# Shaping a minibinder against a bacterial VWFA domain protein

Our target is a VWFA domain-containing protein from Alicyclobacillaceae. The site we are looking at is mostly helical, with nonpolar patches set among polar and charged side chains, many of them acidic.

Here is the target sequence: MGVKELRDKQATIRQLLIITDGCSNVGEDPVTAATQARQKTVVVNVIGIVDKGDLGKQGRSEAMSIAEAGGGMCRLVQAADLAATAQMMTHQTMQMTLQQVVNQQLLQVVGKTTEDLPPAERTKVMQLMDKLEEEVCLELVVALDTSASMREKMPLVQEAVRDLTLSLQAREGDSRVAVVAFPGNHDEMVRVVQPFSDQLDLSALESVWTARGGTPTGPAISFATRLFDELGRPNRTDNDEDSGWTDVSLQS

And here is the starting design, a 65-residue minibinder: NLSKVEQLERLVEYYEKEYQAVAKRLYNSKDGKTRKEIKKELRIVVRHLTKAMVALEEERAREAQ

The two are predicted to dock like this:
Amino acid sequence: MGVKELRDKQATIRQLLIITDGCSNVGEDPVTAATQARQKTVVVNVIGIVDKGDLGKQGRSEAMSIAEAGGGMCRLVQAADLAATAQMMTHQTMQMTLQQVVNQQLLQVVGKTTEDLPPAERTKVMQLMDKLEEEVCLELVVALDTSASMREKMPLVQEAVRDLTLSLQAREGDSRVAVVAFPGNHDEMVRVVQPFSDQLDLSALESVWTARGGTPTGPAISFATRLFDELGRPNRTDNDEDSGWTDVSLQS
Amino acid sequence: NLSKVEQLERLVEYYEKEYQAVAKRLYNSKDGKTRKEIKKELRIVVRHLTKAMVALEEERAREAQ
């Protein structure tokens, strides 16, 4: 994956944002699932909500381990700070991904990283990265913990997702957001609230509700990762076929 | 005088308010030309907010040492 493929929309940056106030207690290990997501070039970010102490020491340690395994960021915040935190994390991890791609290409072409360049050339690289962030295709899955403790926080979560989607729509490049809930309805571990779209459907966000059951964080990560495989292709060259995938991925 | 952390906290608060105001304008706007200009404002504010939040985190980490 190189700079040209990102600019020509032949490749997509893929991120998973997990918003939770609890520790995983159902299904596969979420750290293992995050490792597998990273192997498929999905960056995993985690926001842990610490209001009223719902996220204890074990949950905080787990959240940090998930993000580390997924190559992303972990932030532990009050629910009131969700909107700003989600913005910062999504954009900062895009910059981190783009920096890795640019440095890899610089090493191949000139044998140097951005830090080794003369000041004028570093400025050009920084301008390139800012432009790439505006133009690159982004696919984001937001995985929302809908356990009972999240009920009181859900209006702020919905506001954060809405605001993040609006910010991403302000970019020149295509941004697609999917929303999944964990646990799902009744016996389901994961439910799709909104499939990938370049527009936010606010009624779909208003249908998010608190389900019974545990916190199947591992299954949610694995489900979200498969969702990218099914829907995340940037382009199709066949006539009426719409299931094609481009498996161009960012490598570190 | 304000500490470096306090200065950055006020800067983050300033950009959070600017961000929310611009986002609300975009949400309520229907005219395509106006929406394009508001989107440009939103990109600028989000970039400033992000940088201010990162700077605040870095300064808090430095003072904790």

Structures and outcomes alike are computed, not measured, with each effect drawn from a comparison of predicted interfaces. At every step we make substitutions in the best design so far, which we call the baseline, and judge the variant against it.

## Step 1: T50V

We begin on the binder's second helix, where T50 rests against the target's M88. With valine here, the design is predicted to bind far better, and it becomes the baseline. V50 keeps M88 and also reaches the target's H91. Valine has a methyl where threonine has a hydroxyl, which probably suits this nonpolar contact.

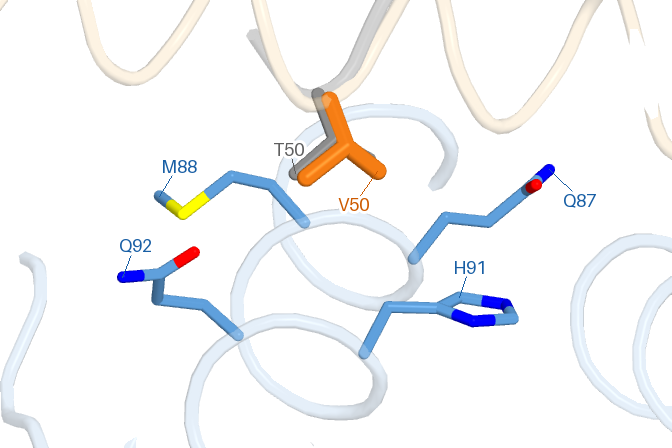
T50V, with the old side chain in gray, the new one in orange, and target residues Q87, M88, H91 and Q92 in blue. These views use one predicted model apiece and draw its polar contacts as dashes; the text goes by what most predictions agree on, which may be fewer bonds.

## Step 2: Y19F/Y27L

On the first helix, Y19 hydrogen-bonds to the target's Q87 and the backbone of D163, while Y27 touches its L202. Changing them to phenylalanine and leucine is predicted to impair binding severely, so both tyrosines stay. The variant cannot be placed reliably on the target, and we cannot divide the blame between the substitutions.

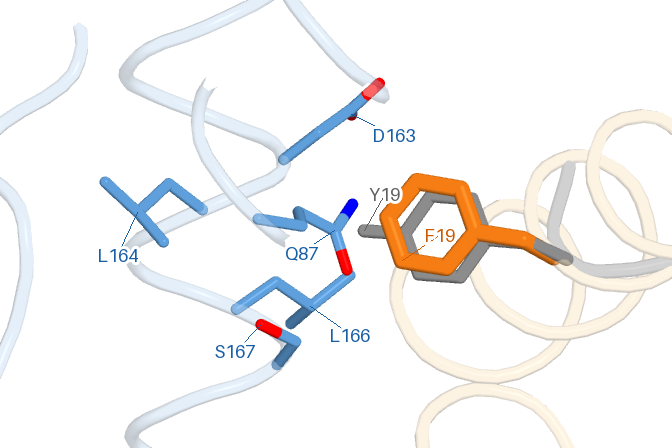
Y19F, laid onto the earlier pose, near target residues Q87, D163, L166 and S167.

## Step 3: L26M/E57Q

The binder's L26, on the first helix, touches the target's L166, and E57, on the second, forms a salt bridge with the target's R75. With methionine and glutamine, predicted affinity is much lower, and we keep neither. No dependable pose emerges. Losing the charge pair could be responsible, but so could reshaping the leucine contact.

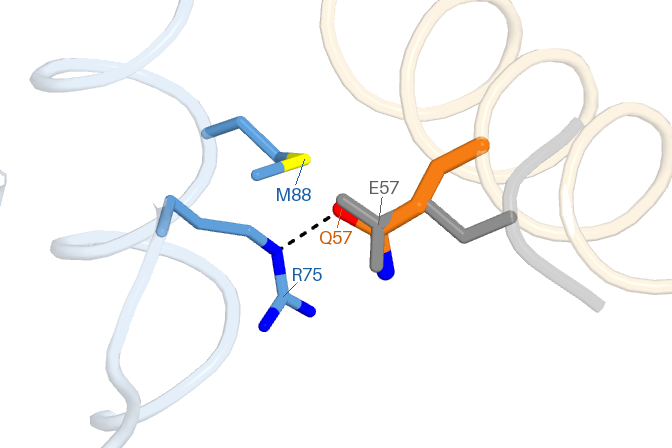
E57Q beside target residues R75 and M88.

## Step 4: K39S

Now consider K39, which lies on the second helix against the target's A170. A serine variant is predicted to bind far worse, leaving the baseline unchanged. Its placement is uncertain, though serine may simply be too short to make lysine's contact.

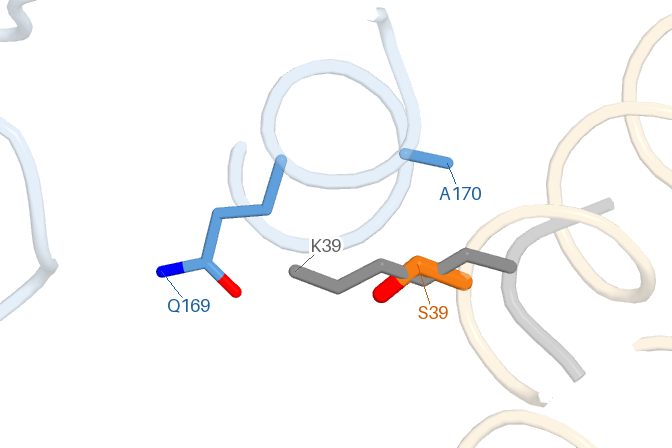
K39S with target residues Q169 and A170.

## Step 5: K39Y

Here the same lysine, next to the target's A170, becomes tyrosine. Predicted affinity is sharply lower, so lysine remains. There is no trustworthy pose to inspect, but since a large replacement also fares poorly, lost bulk alone seems an insufficient explanation.

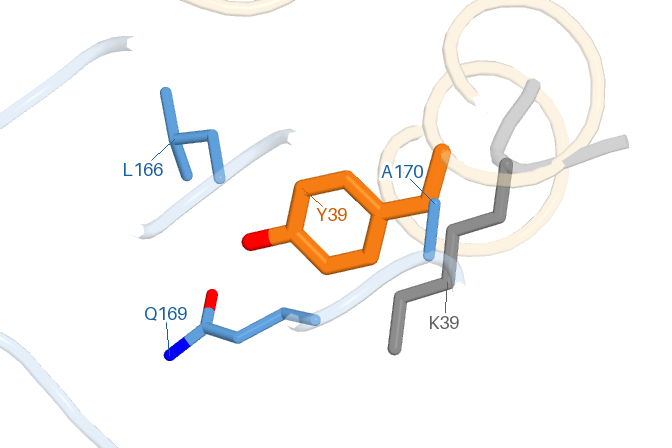
K39Y with target residues L166, Q169 and A170.

## Step 6: L42N

One turn along, the binder's L42 nestles against the target's L166 and A170. Asparagine is predicted to impair binding greatly, and we retain leucine. The new contacts are unresolved. A polar amide is plausibly a poor partner for two nonpolar side chains.

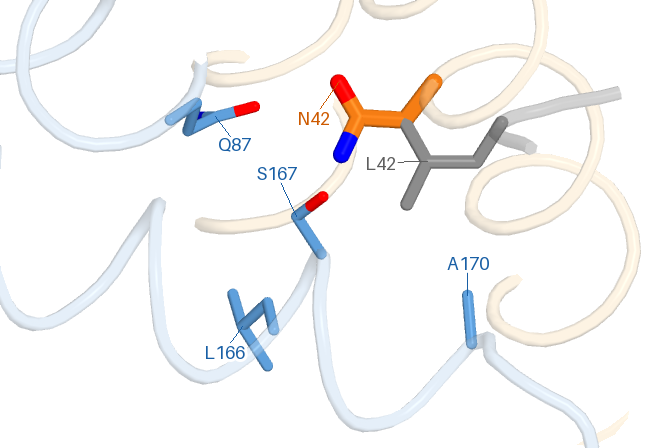
L42N among target residues Q87, L166, S167 and A170.

## Step 7: Y27F

This substitution removes only the hydroxyl from Y27, the binder's contact with the target's L202. The variant is predicted to bind much worse and is set aside. It has no reliable pose. The hydroxyl appears to matter, although the baseline's contacts do not show why.

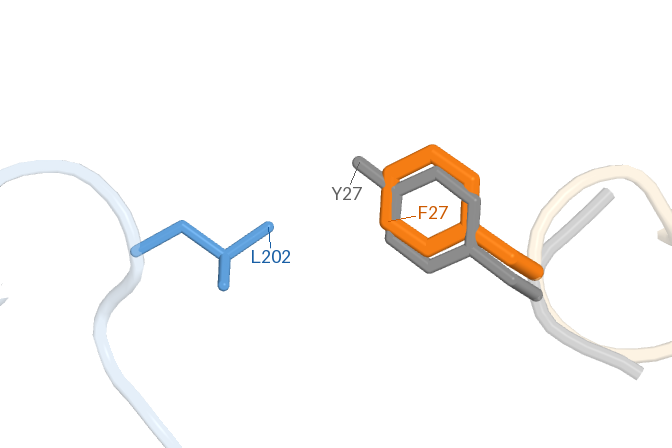
Y27F beside target residue L202.

## Step 8: R43L

On the second helix, R43 forms salt bridges with the target's E134 and E172 and hydrogen-bonds to the backbone of its A170. With leucine, predicted affinity is far lower, so arginine stays. We cannot trust the modelled arrangement, but leucine can make none of those polar interactions, which likely explains the loss.

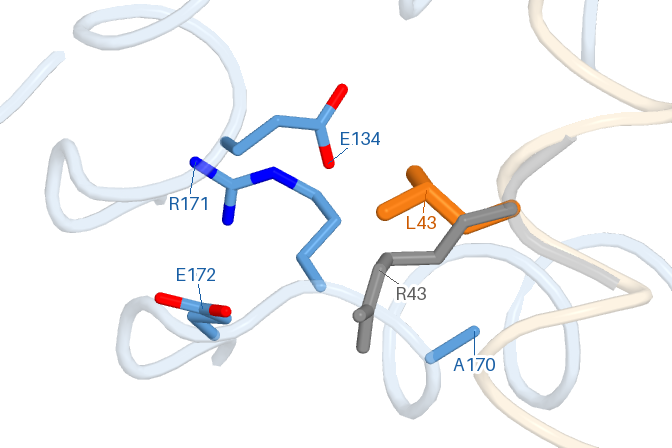
R43L with target residues E134, A170, R171 and E172.

## Step 9: K39E/M53I

Two second-helix residues change together: K39, by the target's A170, becomes glutamate, and M53, against its A84 and M88, becomes isoleucine. The pair is predicted to impair binding heavily and is dropped. No clear binding mode appears. Given the other substitutions at position 39, K39E could suffice, leaving isoleucine's effect unknown.

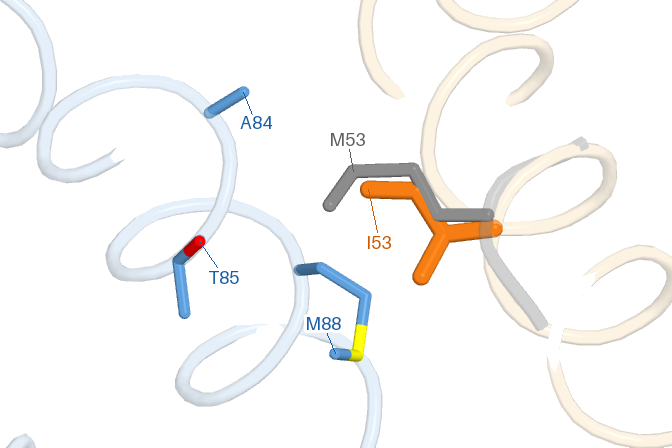
M53I, superimposed on the earlier pose, with target residues A84, T85 and M88.

## Step 10: R43E

Next we reverse the charge of R43, the binder's partner for the target's E134 and E172. This design is predicted to bind far worse, and the baseline holds. Its contacts remain uncertain. Glutamate probably forfeits arginine's interactions, as leucine would, and may add repulsion.

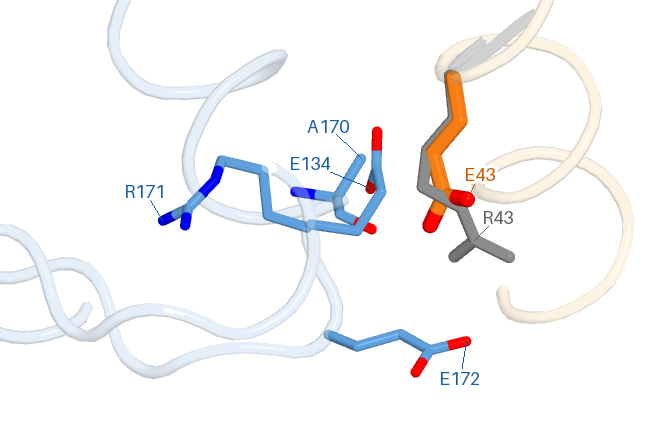
R43E, laid onto the earlier pose, near target residues E134, A170, R171 and E172.

## Step 11: Q20H

Back on the first helix, Q20 hydrogen-bonds to the target's D163. Histidine is predicted to improve binding, and we carry it forward. H20 only grazes the target's E159 and D163, while the binder's V46 gains contact with the target's S167. The benefit may come from a small shift in seating, since the local contacts hardly explain it.

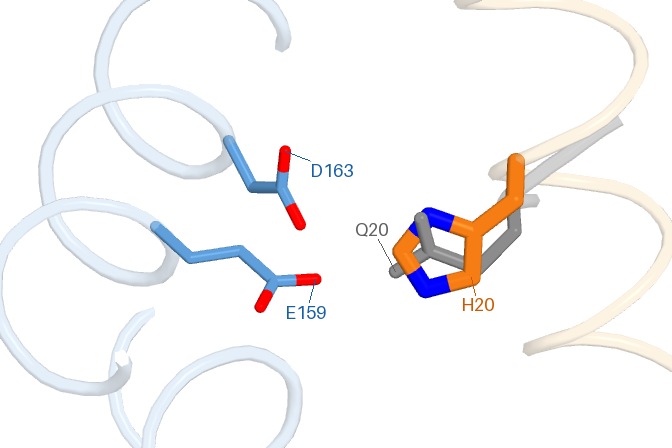
Q20H beside target residues E159 and D163.

## Step 12: K39R

Arginine preserves the positive charge of K39, which still sits against the target's A170. Predicted affinity is much lower, and we keep lysine. The complex cannot be modelled with confidence. Charge alone seems insufficient, and the A170 contact does not explain so strict a preference.

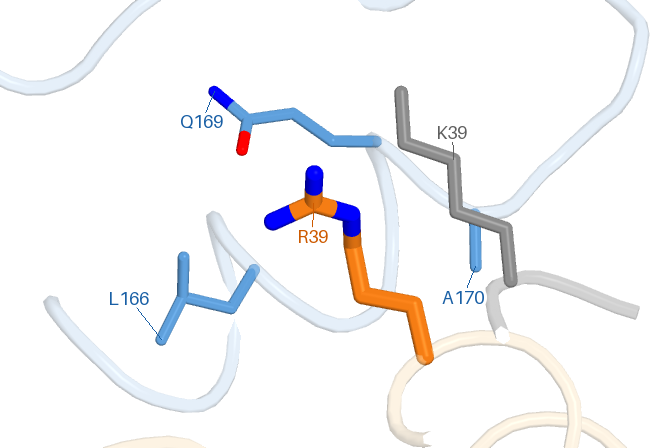
K39R with target residues L166, Q169 and A170.

## Step 13: Y19N

The binder's Y19 now leans on the target's Q87 and D163, hydrogen-bonding to the latter's backbone. With asparagine, the design is predicted to bind better and becomes our baseline.

N19 hydrogen-bonds to Q87. The binder's H20, A23 and L42 gain contacts with the target's E159, L166 and S167, respectively, while R43 loses its bridge to E172 and V46 leaves S167. Perhaps a smaller polar residue lets the helices settle differently while still engaging Q87.

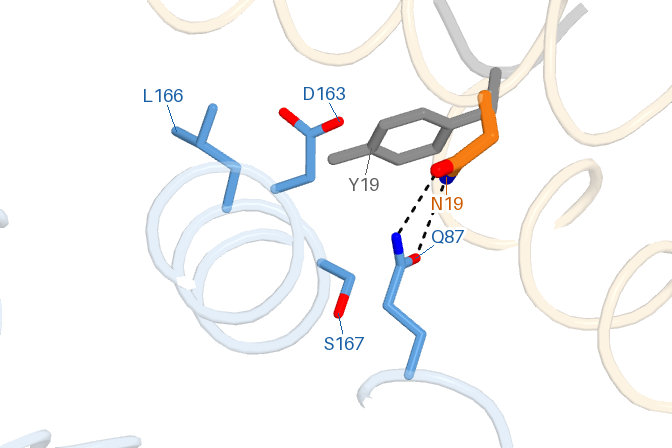
Y19N among target residues Q87, D163, L166 and S167.

## Step 14: E16K/K51R

On the first helix, E16 touches the target's A84 and lies near its similarly charged D81. On the second, K51 has no steady partner. With lysine at 16 and arginine at 51, predicted affinity is higher, and both join the baseline.

K16 keeps A84 and forms a salt bridge with D81, while R51 forms one with the target's D130. Better charge matching is the likely reason, though neither substitution can take the credit alone.

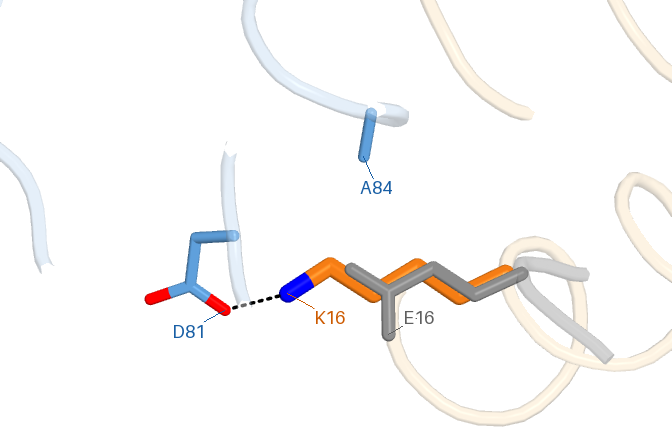
E16K beside target residues D81 and A84.

## Step 15: H20N

In this baseline, the binder's H20 hydrogen-bonds to the target's E159 and D163. Asparagine leaves predicted affinity about the same, so histidine stays. N20 makes only glancing contact with those acids, suggesting that the hydrogen bonds are dispensable here.

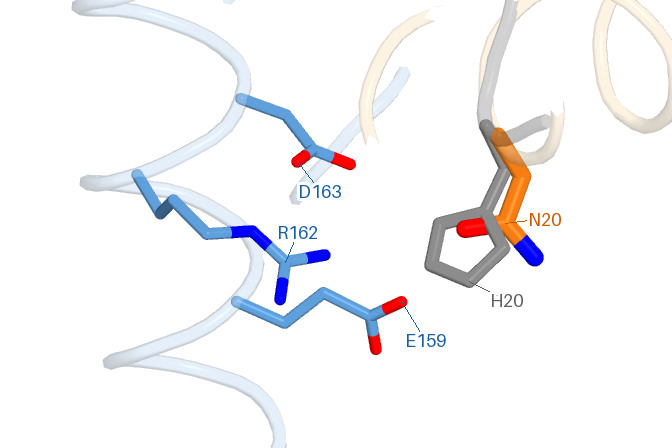
H20N with target residues E159, R162 and D163.

## Step 16: K16R/R51H

The binder's K16 and R51 pair with the target's D81 and D130. With arginine and histidine in their places, the design is predicted to bind about equally well, and the baseline stands.

R16 instead meets the target's A83 and bridges to E159, while H51 has no stable contact. Among other shifts, the binder's N19 gains a hydrogen bond to the target's S167, and L26 and L42 lose the target's L166. Gains and losses may roughly cancel.

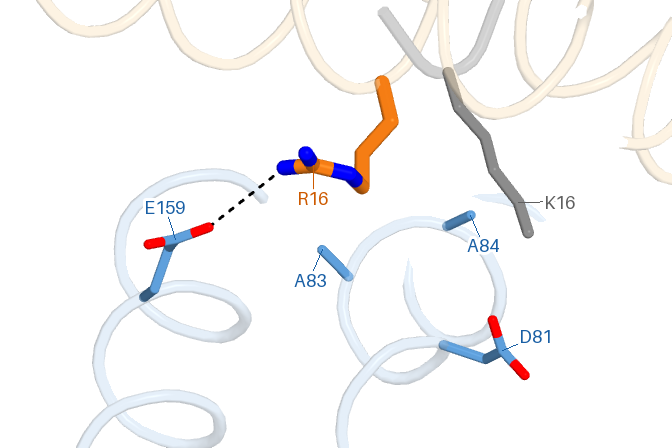
K16R among target residues D81, A83, A84 and E159.

## Step 17: M53Q

Here glutamine replaces the binder's M53, which lies across the target's A84 and M88. Predicted binding is essentially unchanged, and methionine remains. Q53 keeps both contacts and hydrogen-bonds to the backbone of A84, possibly offsetting the cost of burying a polar group.

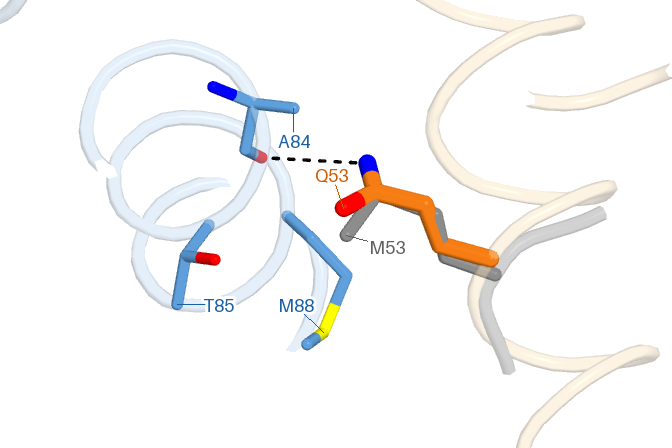
M53Q with target residues A84, T85 and M88.

## What this target wants

The best design overall carries E16K/Y19N/Q20H/T50V/K51R and is predicted to bind far better than the start, with a confidently modelled interface.

Its sequence is: NLSKVEQLERLVEYYKKENHAVAKRLYNSKDGKTRKEIKKELRIVVRHLVRAMVALEEERAREAQ

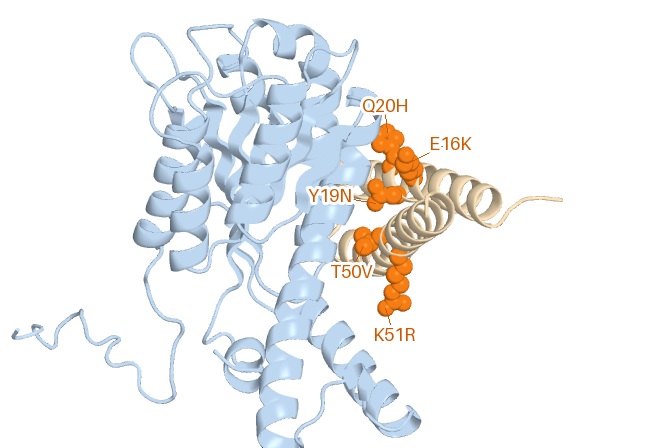
The final complex, with the target in pale blue, the binder in pale orange, and side chains that differ from the start as orange spheres.

So what should we take away? The predictions favor nonpolar side chains at two patches: the binder's V50 against the target's M88, and its L42 against L166 and A170. Nearby, binder position 53 accepts methionine or glutamine. Along the first helix, they favor asparagine at 19, facing the target's Q87, and histidine or asparagine at 20.

Around these contacts, the predictions favor complementary charge. The binder's K16 and R51 face the target's D81 and D130, and its E57 faces R75, although all three are tested only in paired substitutions. Arginine is preferred at 43. In the final model it touches the target's E134 and bonds to the A170 backbone, while the binder's R47 supplies the salt bridge to E134.

Finally, the predictions argue against a polar amide at binder position 42, leucine or an acid at 43, and casual changes to K39 or Y27, where even close chemical relatives are expected to bind far worse.